The target is a type II toxin-antitoxin system VapC family toxin from bacteria.

Target sequence: MIIDTSAIVAIVKGEPDAEALLVTMRDAESLRMPTPNALELSIVLGPGRLDRLMDLLQQLGIRLIDFTHQHLLVAQHAHATYGRGSGSKAKLDFGDCMVYALAKVLDEPLLFKGDDFAHTDITPAR

Starting nanobody, numbered sequentially rather than by an antibody scheme: QVQLQESGGGLVQPGGSLRLSCAASGTDFGLKIMGWYRQAPGKERELVASIVSGAFINYAESVEGRFTISRDNVKNTLYLQMNSLKPEDTAMYYCRDLWSGSWGQGTQVTVSS

Modelled complex:
């Protein structure tokens, strides 16, 4: 299962669906996130909390996966197909394209919050 | 399995203070993703405060600036310091481990003039 930054932000901020996200993560066989999306998460949550964020990811069992050239090629295609200016309803941003790429390469479902990926060919985890 | 036991509730006048405690036992996640909830009569349970990894703290807008969530990792205890209490803070207060989904039994807080 691939974890988008939006799922972790929802948990950290105690949003109403945080419990449903945690249950889905607990029941999964594996939890993975691309290394650039971990950086995005640290920027969103604040730069002075990096070691706390890394501790959280470890406690949740989230394994960080290096972003490769293969992932780049998939992310570029995803942006062309689903990105802003593509005509798609998805309007995937910079971070979305990278997490999309890992999910496609590993052929795994994506855990996310909101509608960004609902108009893509990604398999939702919930 | 996480087990949670709340204490420190009671009757207090408006403007008063209470400190709630939640003793946790069980798993390593018992204090990592924790929250205080409350349920007033005829209402749904609502999140009052949460603490994630000792660093990421959130409050309901209605309690921000008045309530403080904290934890003691040595005692495996979660706290809610409640200051400037108002009648609308009257509720059953629950401690929760969000990872396991476990609830405490609750402690009653009553704020009356």
């Amino acid at each position: 299962m691939i974890i988008d930054t939006s799922a972790i932000v929802a948990i950290v901020k105690g949003e109403p669906d945080a419990e449903a996200l945690l249950v889905t993560m607990r029941d999964a066989e594996s939890l993975r996130m691309p290394t650039p999306n971990a950086l995005e998460l640290s920027i969103v949550l604040g730069p002075g909390r990096l070691d706390r964020l890394m501790d959280l990811l470890q406690q949740l069992g989230i394994r960080l996966i290096d972003f490769t050239h293969q992932h780049l090629l998939v992310a570029q295609h995803a942006h062309a197909t689903y990105g802003r200016g593509s005509g798609s309803k998805a309007k995937l941003d910079f971070g979305d394209c990278m997490v999309y790429a890992l999910a496609k390469v590993l052929d795994e479902p994506l855990l996310f919050k909101g509608d960004d990926f609902a108009h893509t060919d990604i398999t939702p985890a919930r | 399995q996480v087990q949670l036991q709340e204490s420190g509730g009671g009757l207090v006048q408006p403007g008063g203070s209470l400190r709630l405690s939640c003793a946790a036992s069980g798993t390593d996640f018992g204090l990592k993703i924790m929250g205080w909830y409350r349920q007033a009569p005829g209402k749904e349970r609502e999140l009052v405060a949460s603490i994630v990894s000792g660093a990421f703290i959130n409050y309901a807008e209605s309690v921000e600036g008045r309530f403080t969530i904290s934890r003691d990792n040595v005692k495996n205890t979660l706290y809610l310091q409640m200051n400037s209490l108002k009648p609308e803070d009257t509720a059953m207060y629950y401690c929760r481990d969000l990872w396991s989904g476990s609830w405490g039994q609750g402690t009653q807080v009553t704020v009356s003039s």

All structures and binding effects described here are computed predictions, not measurements.

## Candidate 1: L98W

L98W enlarges a CDR3 leucine that rests against target L22. Engineered into the starting design, the first parent, the edit is predicted to loosen binding. No reliable pose emerges, so a shortage of room for tryptophan is only a guess.

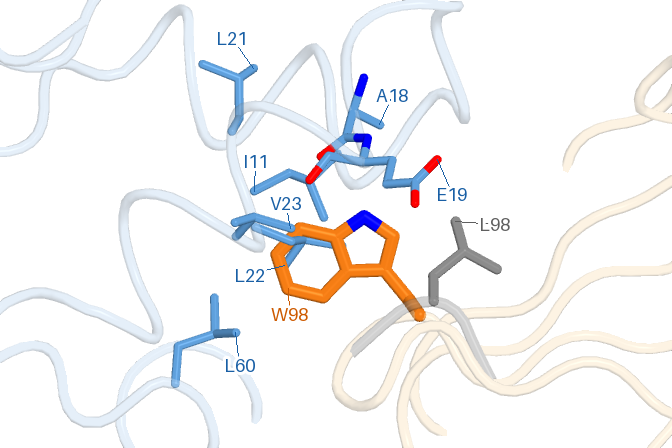
L98W laid onto the parent's pose near target E19 and L22, with the old side chain gray, the new one orange and target residues blue. Each close-up shows one of several predicted models, with close polar atoms joined by dashes; some don't hold up in repeat predictions, and the text doesn't count them.

## Candidate 2: A55V

A55 in CDR2 touches target R52, and its backbone hydrogen-bonds to target R49. Relative to the parent, A55V makes a poorer predicted binder. Valine's branching may be awkward here, but the pose is too uncertain to tell.

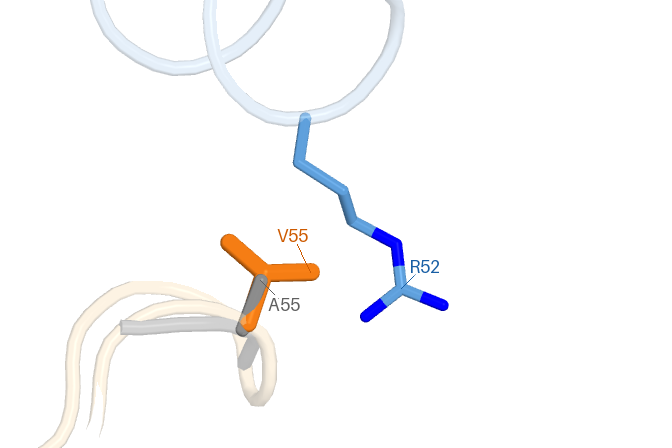
A55V laid onto the parent's pose beside target R52.

## Candidate 3: F29T/R96M

F29 in CDR1 has no steady target contact, while R96 in CDR3 forms a salt bridge with target E19. The predicted call on F29T/R96M is worse, with no dependable pose. Methionine cannot keep the charge pair, a plausible cost, though F29T may also contribute.

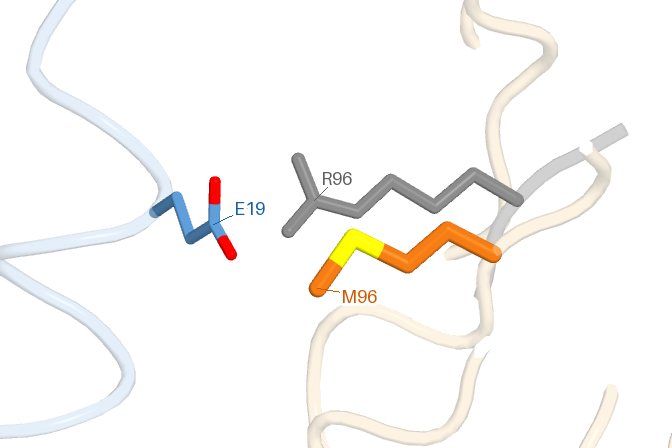
R96M beside target E19.

## Candidate 4: K32I

K32I replaces a CDR1 lysine that lies against target Q59. The variant is expected to bind better and becomes the parent. Isoleucine keeps that contact and adds target L60, suggesting that a branched hydrocarbon suits this leucine-rich helix better than a flexible, charged side chain.

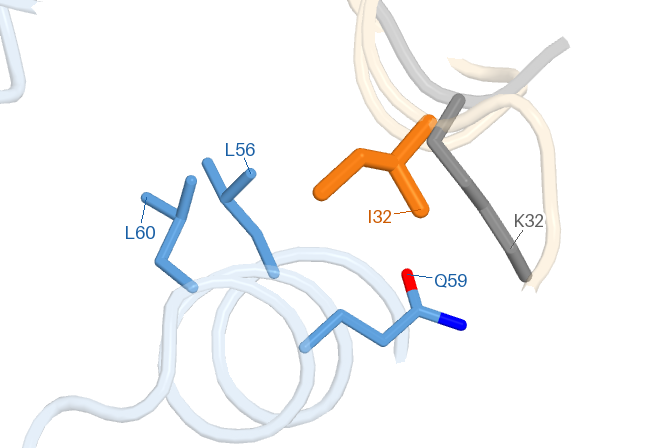
K32I with target L56, Q59 and L60.

## Candidate 5: W99L

W99 in CDR3 spans target L22, M25, R26 and L60, and its backbone hydrogen-bonds to R26. W99L may render the binder far less potent, according to the prediction. No trustworthy pose results. Leucine is hydrophobic too, but probably too small to bridge two helices as the indole ring does.

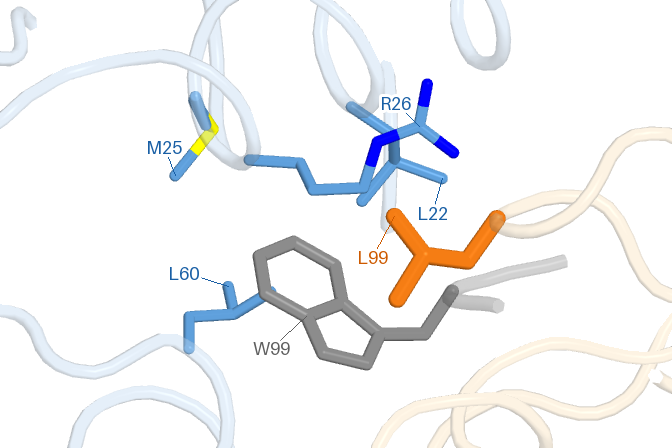
W99L with target L22, M25, R26 and L60.

## Candidate 6: S53Y

S53 in CDR2 sits against target R52 and hydrogen-bonds to its backbone. Built into the parent, S53Y is predicted to loosen binding sharply. The nanobody adopts a different pose, with tyrosine hydrogen-bonding to the backbone of target I11 and G14 and touching I11, A18 and L22. The ring likely cannot fit where serine approaches the helix so closely.

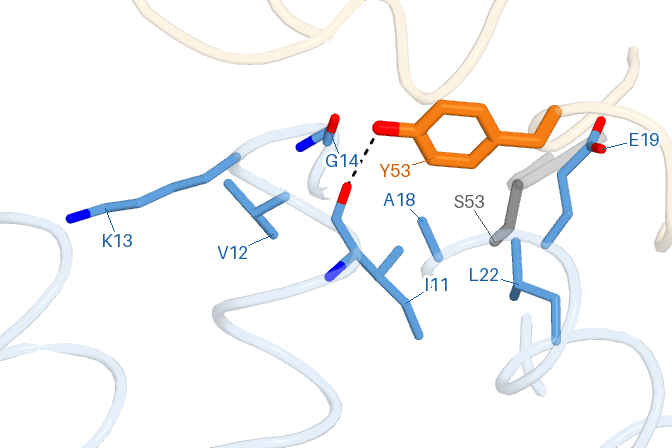
S53Y near target I11, G14, A18 and L22, with the old binder laid onto the new pose.

## Candidate 7: V52Y

Binder V52, in CDR2, nestles against target V12 and L56. Compared with the parent, V52Y gives a much poorer predicted binder, without a convincing pose. A site that suits a compact hydrocarbon may have neither space for the ring nor a partner for its hydroxyl.

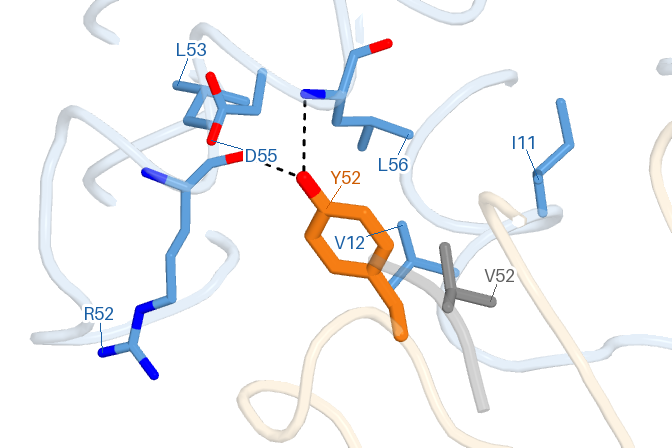
V52Y among target V12, R52, L53 and L56.

## Candidate 8: A55S

A55S adds a hydroxyl to the alanine lying against target R52. The computed verdict is worse. Serine keeps the contact and even hydrogen-bonds to R52, so the contacts do not explain the loss. An exposed hydrogen bond may simply gain little over those made with water.

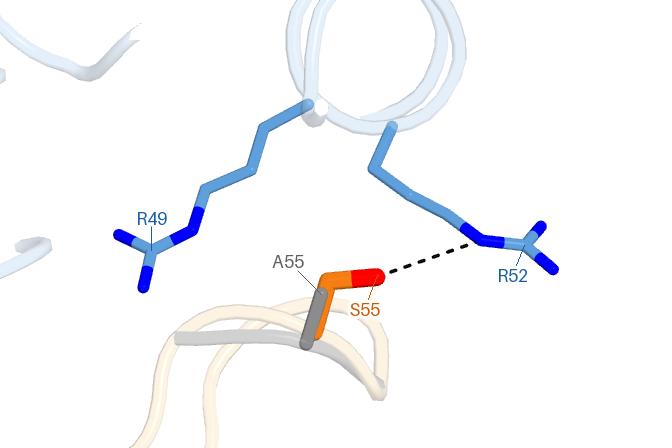
A55S with target R49 and R52.

## Candidate 9: F56W

F56 in CDR2 lies among target V12, L45, R49 and R52. The F56W variant is predicted to bind far better and takes over as parent. Tryptophan keeps all four contacts and also reaches target L53. Its larger ring probably fills more of a pocket lined by hydrophobic residues and the aliphatic stems of arginines.

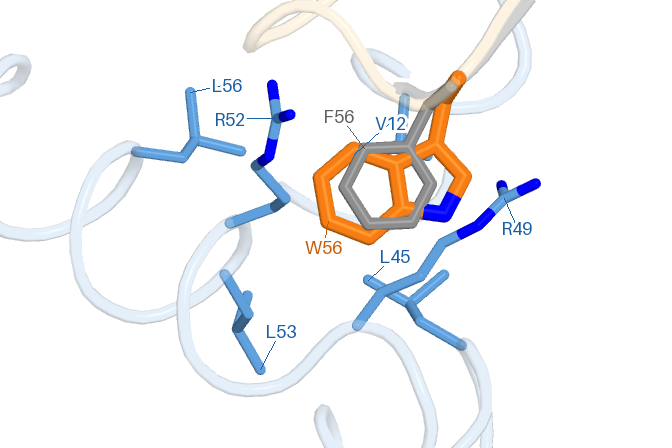
F56W with target V12, L45, R49, R52 and L53.

## Candidate 10: A55G/W56F

A55G/W56F trims the alanine beside target R49 and R52 and restores phenylalanine in the neighboring pocket. The pair may leave the binder much less potent, as modelled. Glycine only grazes R52 and loses the backbone bond to R49, while phenylalanine gives up target L45 and L53. Binder I32 and I33 lose target L56, though I32 gains L60, and binder S53 trades its bond to the R52 backbone for one to target Q59. Candidate 9 suggests the smaller ring is costly, but glycine's share is unknown.

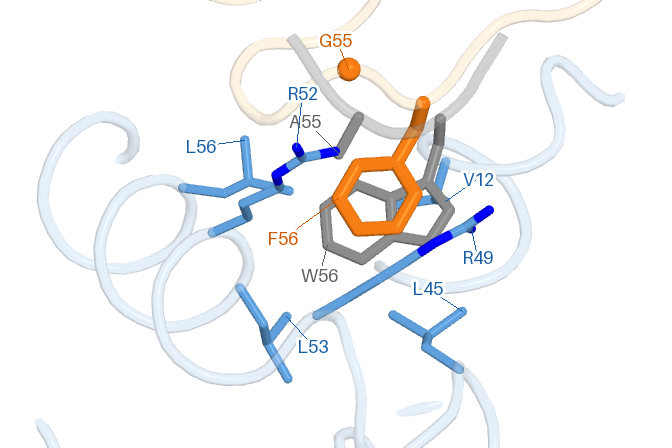
A55G/W56F with target V12, L45, R49, R52 and L53.

## Candidate 11: A55V

A55V now enters a parent carrying I32 and W56, where alanine touches target R52 and bonds through its backbone to R49. Here the edit is predicted to leave binding about the same, and the parent stays. Valine leans on both arginines but lacks the hydrogen bond, perhaps an even trade. The contrast with candidate 2 suggests that tolerance depends on the surrounding interface.

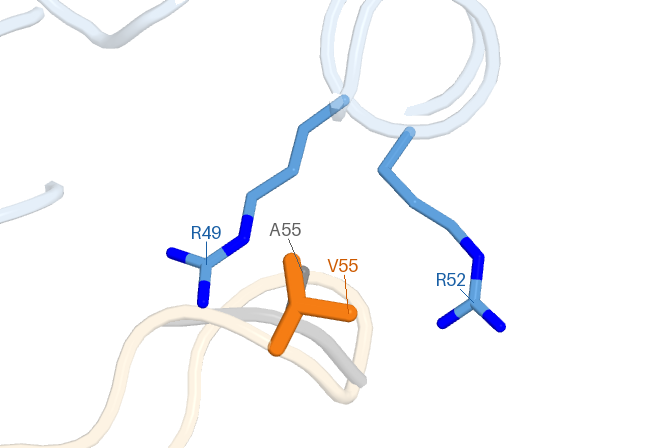
A55V with target R49 and R52.

## Candidate 12: I32T/L98I

Binder I32 contacts target L56 and Q59, and binder L98 contacts target L22. Relative to the parent, I32T/L98I makes a far poorer predicted binder. Threonine hydrogen-bonds to Q59 but loses L56, isoleucine only brushes target L22 and R26, and binder S53 stops packing against target R52. Both edits appear to thin the hydrophobic contact, and their effects cannot be separated.

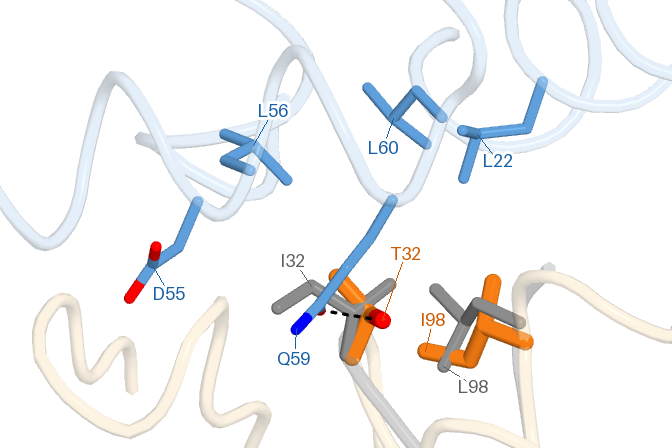
I32T/L98I with target L22, L56 and Q59.

## Candidate 13: I33N

I33 in CDR1 bridges target L22 and L56. For I33N, the predicted call is far worse, and no credible pose is found. An amide between two leucines would likely shed water without finding hydrogen-bond partners.

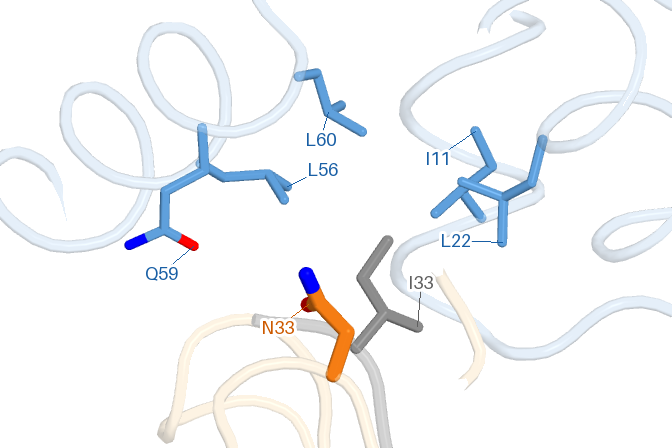
I33N with target L22 and L56.

## Candidate 14: G30R/N58T

G30 in CDR1 makes no steady contact, while N58 in CDR2 touches target K13 and hydrogen-bonds to the backbone of target V12. The G30R/N58T variant is expected to bind less well. Arginine reaches target Q59, and threonine still touches K13 but moves the hydrogen bond to that residue's backbone. Binder S53 loses its packing on target R52, and binder R71 comes close to that same positive side chain. Repulsion may contribute, but neither edit can be singled out.

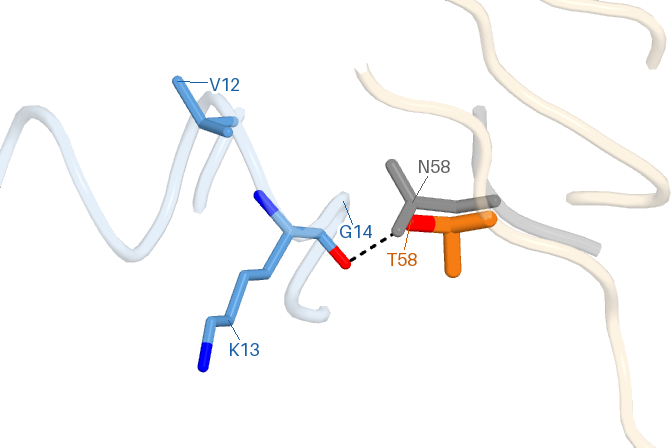
N58T with target V12, K13 and G14.

## Candidate 15: R96F

R96F puts an aromatic ring in place of the arginine paired with target E19. On the prediction, it may make the binder far less potent. Phenylalanine finds no steady target contact. With no other edit involved, this supports the idea from candidate 3 that the salt bridge matters.

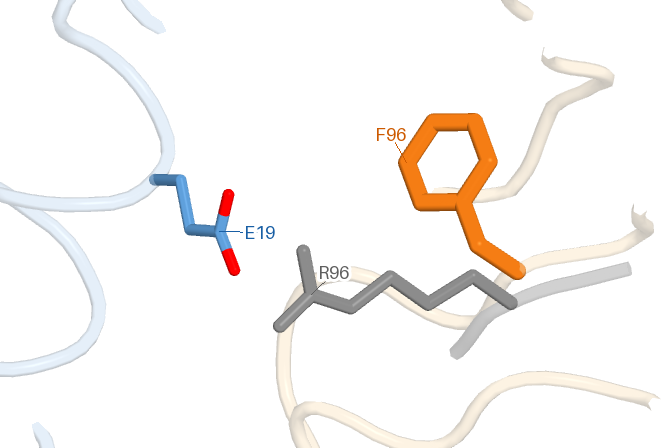
R96F beside target E19.

## Candidate 16: L98M/S100I

In CDR3, L98 touches target L22 and the backbone of S100 hydrogen-bonds to target R26. Introduced together, L98M/S100I are predicted to tighten binding, and the variant becomes the parent. Methionine only skims target E19, L22 and R26, and isoleucine only skims R26, so their own contacts do not explain the gain. Elsewhere, binder I32 picks up target D55 and framework Y37 hydrogen-bonds to E19. The pair may let the nanobody settle more favorably, but neither edit is tested alone.

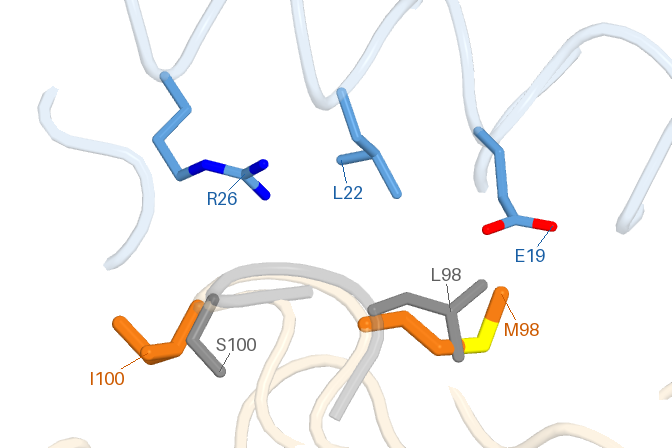
L98M/S100I with target E19, L22 and R26.

## Candidate 17: G30N

Binder G30 now makes only glancing contact with target Q59. Relative to the parent, G30N gives a roughly equivalent predicted binder and is not kept. Asparagine lies against Q59 and hydrogen-bonds to it, while binder A55 loses its packing on target R49. A polar contact at the rim seems to add little overall.

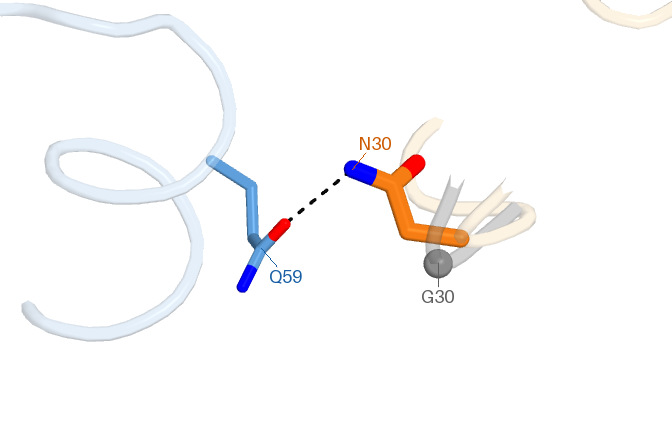
G30N beside target Q59.

## Candidate 18: F29S/A55V

Binder F29 grazes target Q59, and binder A55 touches target R49 and R52, with a backbone bond to R49. The computed call on F29S/A55V is far worse. The pose changes, leaving serine without a steady contact and valine against target L22. Phenylalanine may support CDR1 from within, but A55V has given mixed results alone, so the cause remains open.

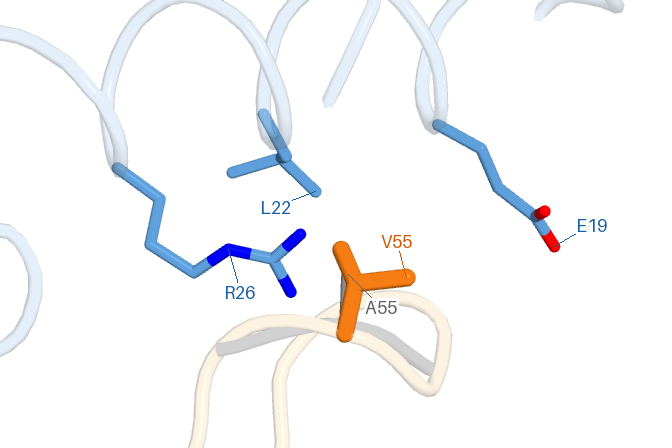
A55V near target E19, L22 and R26, with the old binder laid onto the new pose.

## What the target wants

The best design is candidate 16, carrying K32I/F56W/L98M/S100I. It is predicted to bind far better than the start, with a confidently modelled interface.

Final sequence: QVQLQESGGGLVQPGGSLRLSCAASGTDFGLIIMGWYRQAPGKERELVASIVSGAWINYAESVEGRFTISRDNVKNTLYLQMNSLKPEDTAMYYCRDMWIGSWGQGTQVTVSS

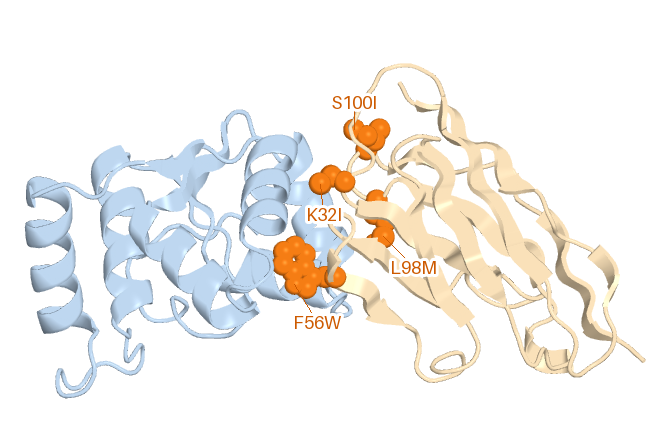
The final complex, with the target pale blue, the binder pale orange and side chains that differ from the start as orange spheres.

The predictions favor hydrophobic side chains matched in size to their sites. Tryptophan suits binder position 56, against target V12, L45, R49, R52 and L53, and position 99, against target L22, M25, R26 and L60. Between them, binder I32, I33 and V52 cover target L56 and its neighbors with compact hydrocarbons. M98 and I100 are favored as a pair.

Around this core, the predictions favor keeping binder R96 to pair with target E19, which binder Y37 also reaches. The final model retains hydrogen bonds from binder S53 and N58 to the target backbone, and nothing tried improves on alanine at binder position 55.

They disfavor bulky rings at binder positions 52, 53 and 98, smaller side chains at 56 and 99, a polar residue at 33 and loss of the charge at 96. Both candidates that replace binder F29 fare worse, although each carries a second edit. New side-chain hydrogen bonds to target R52 or Q59 bring no predicted gain in these candidates, whereas both single edits that improve predicted binding extend hydrophobic contact.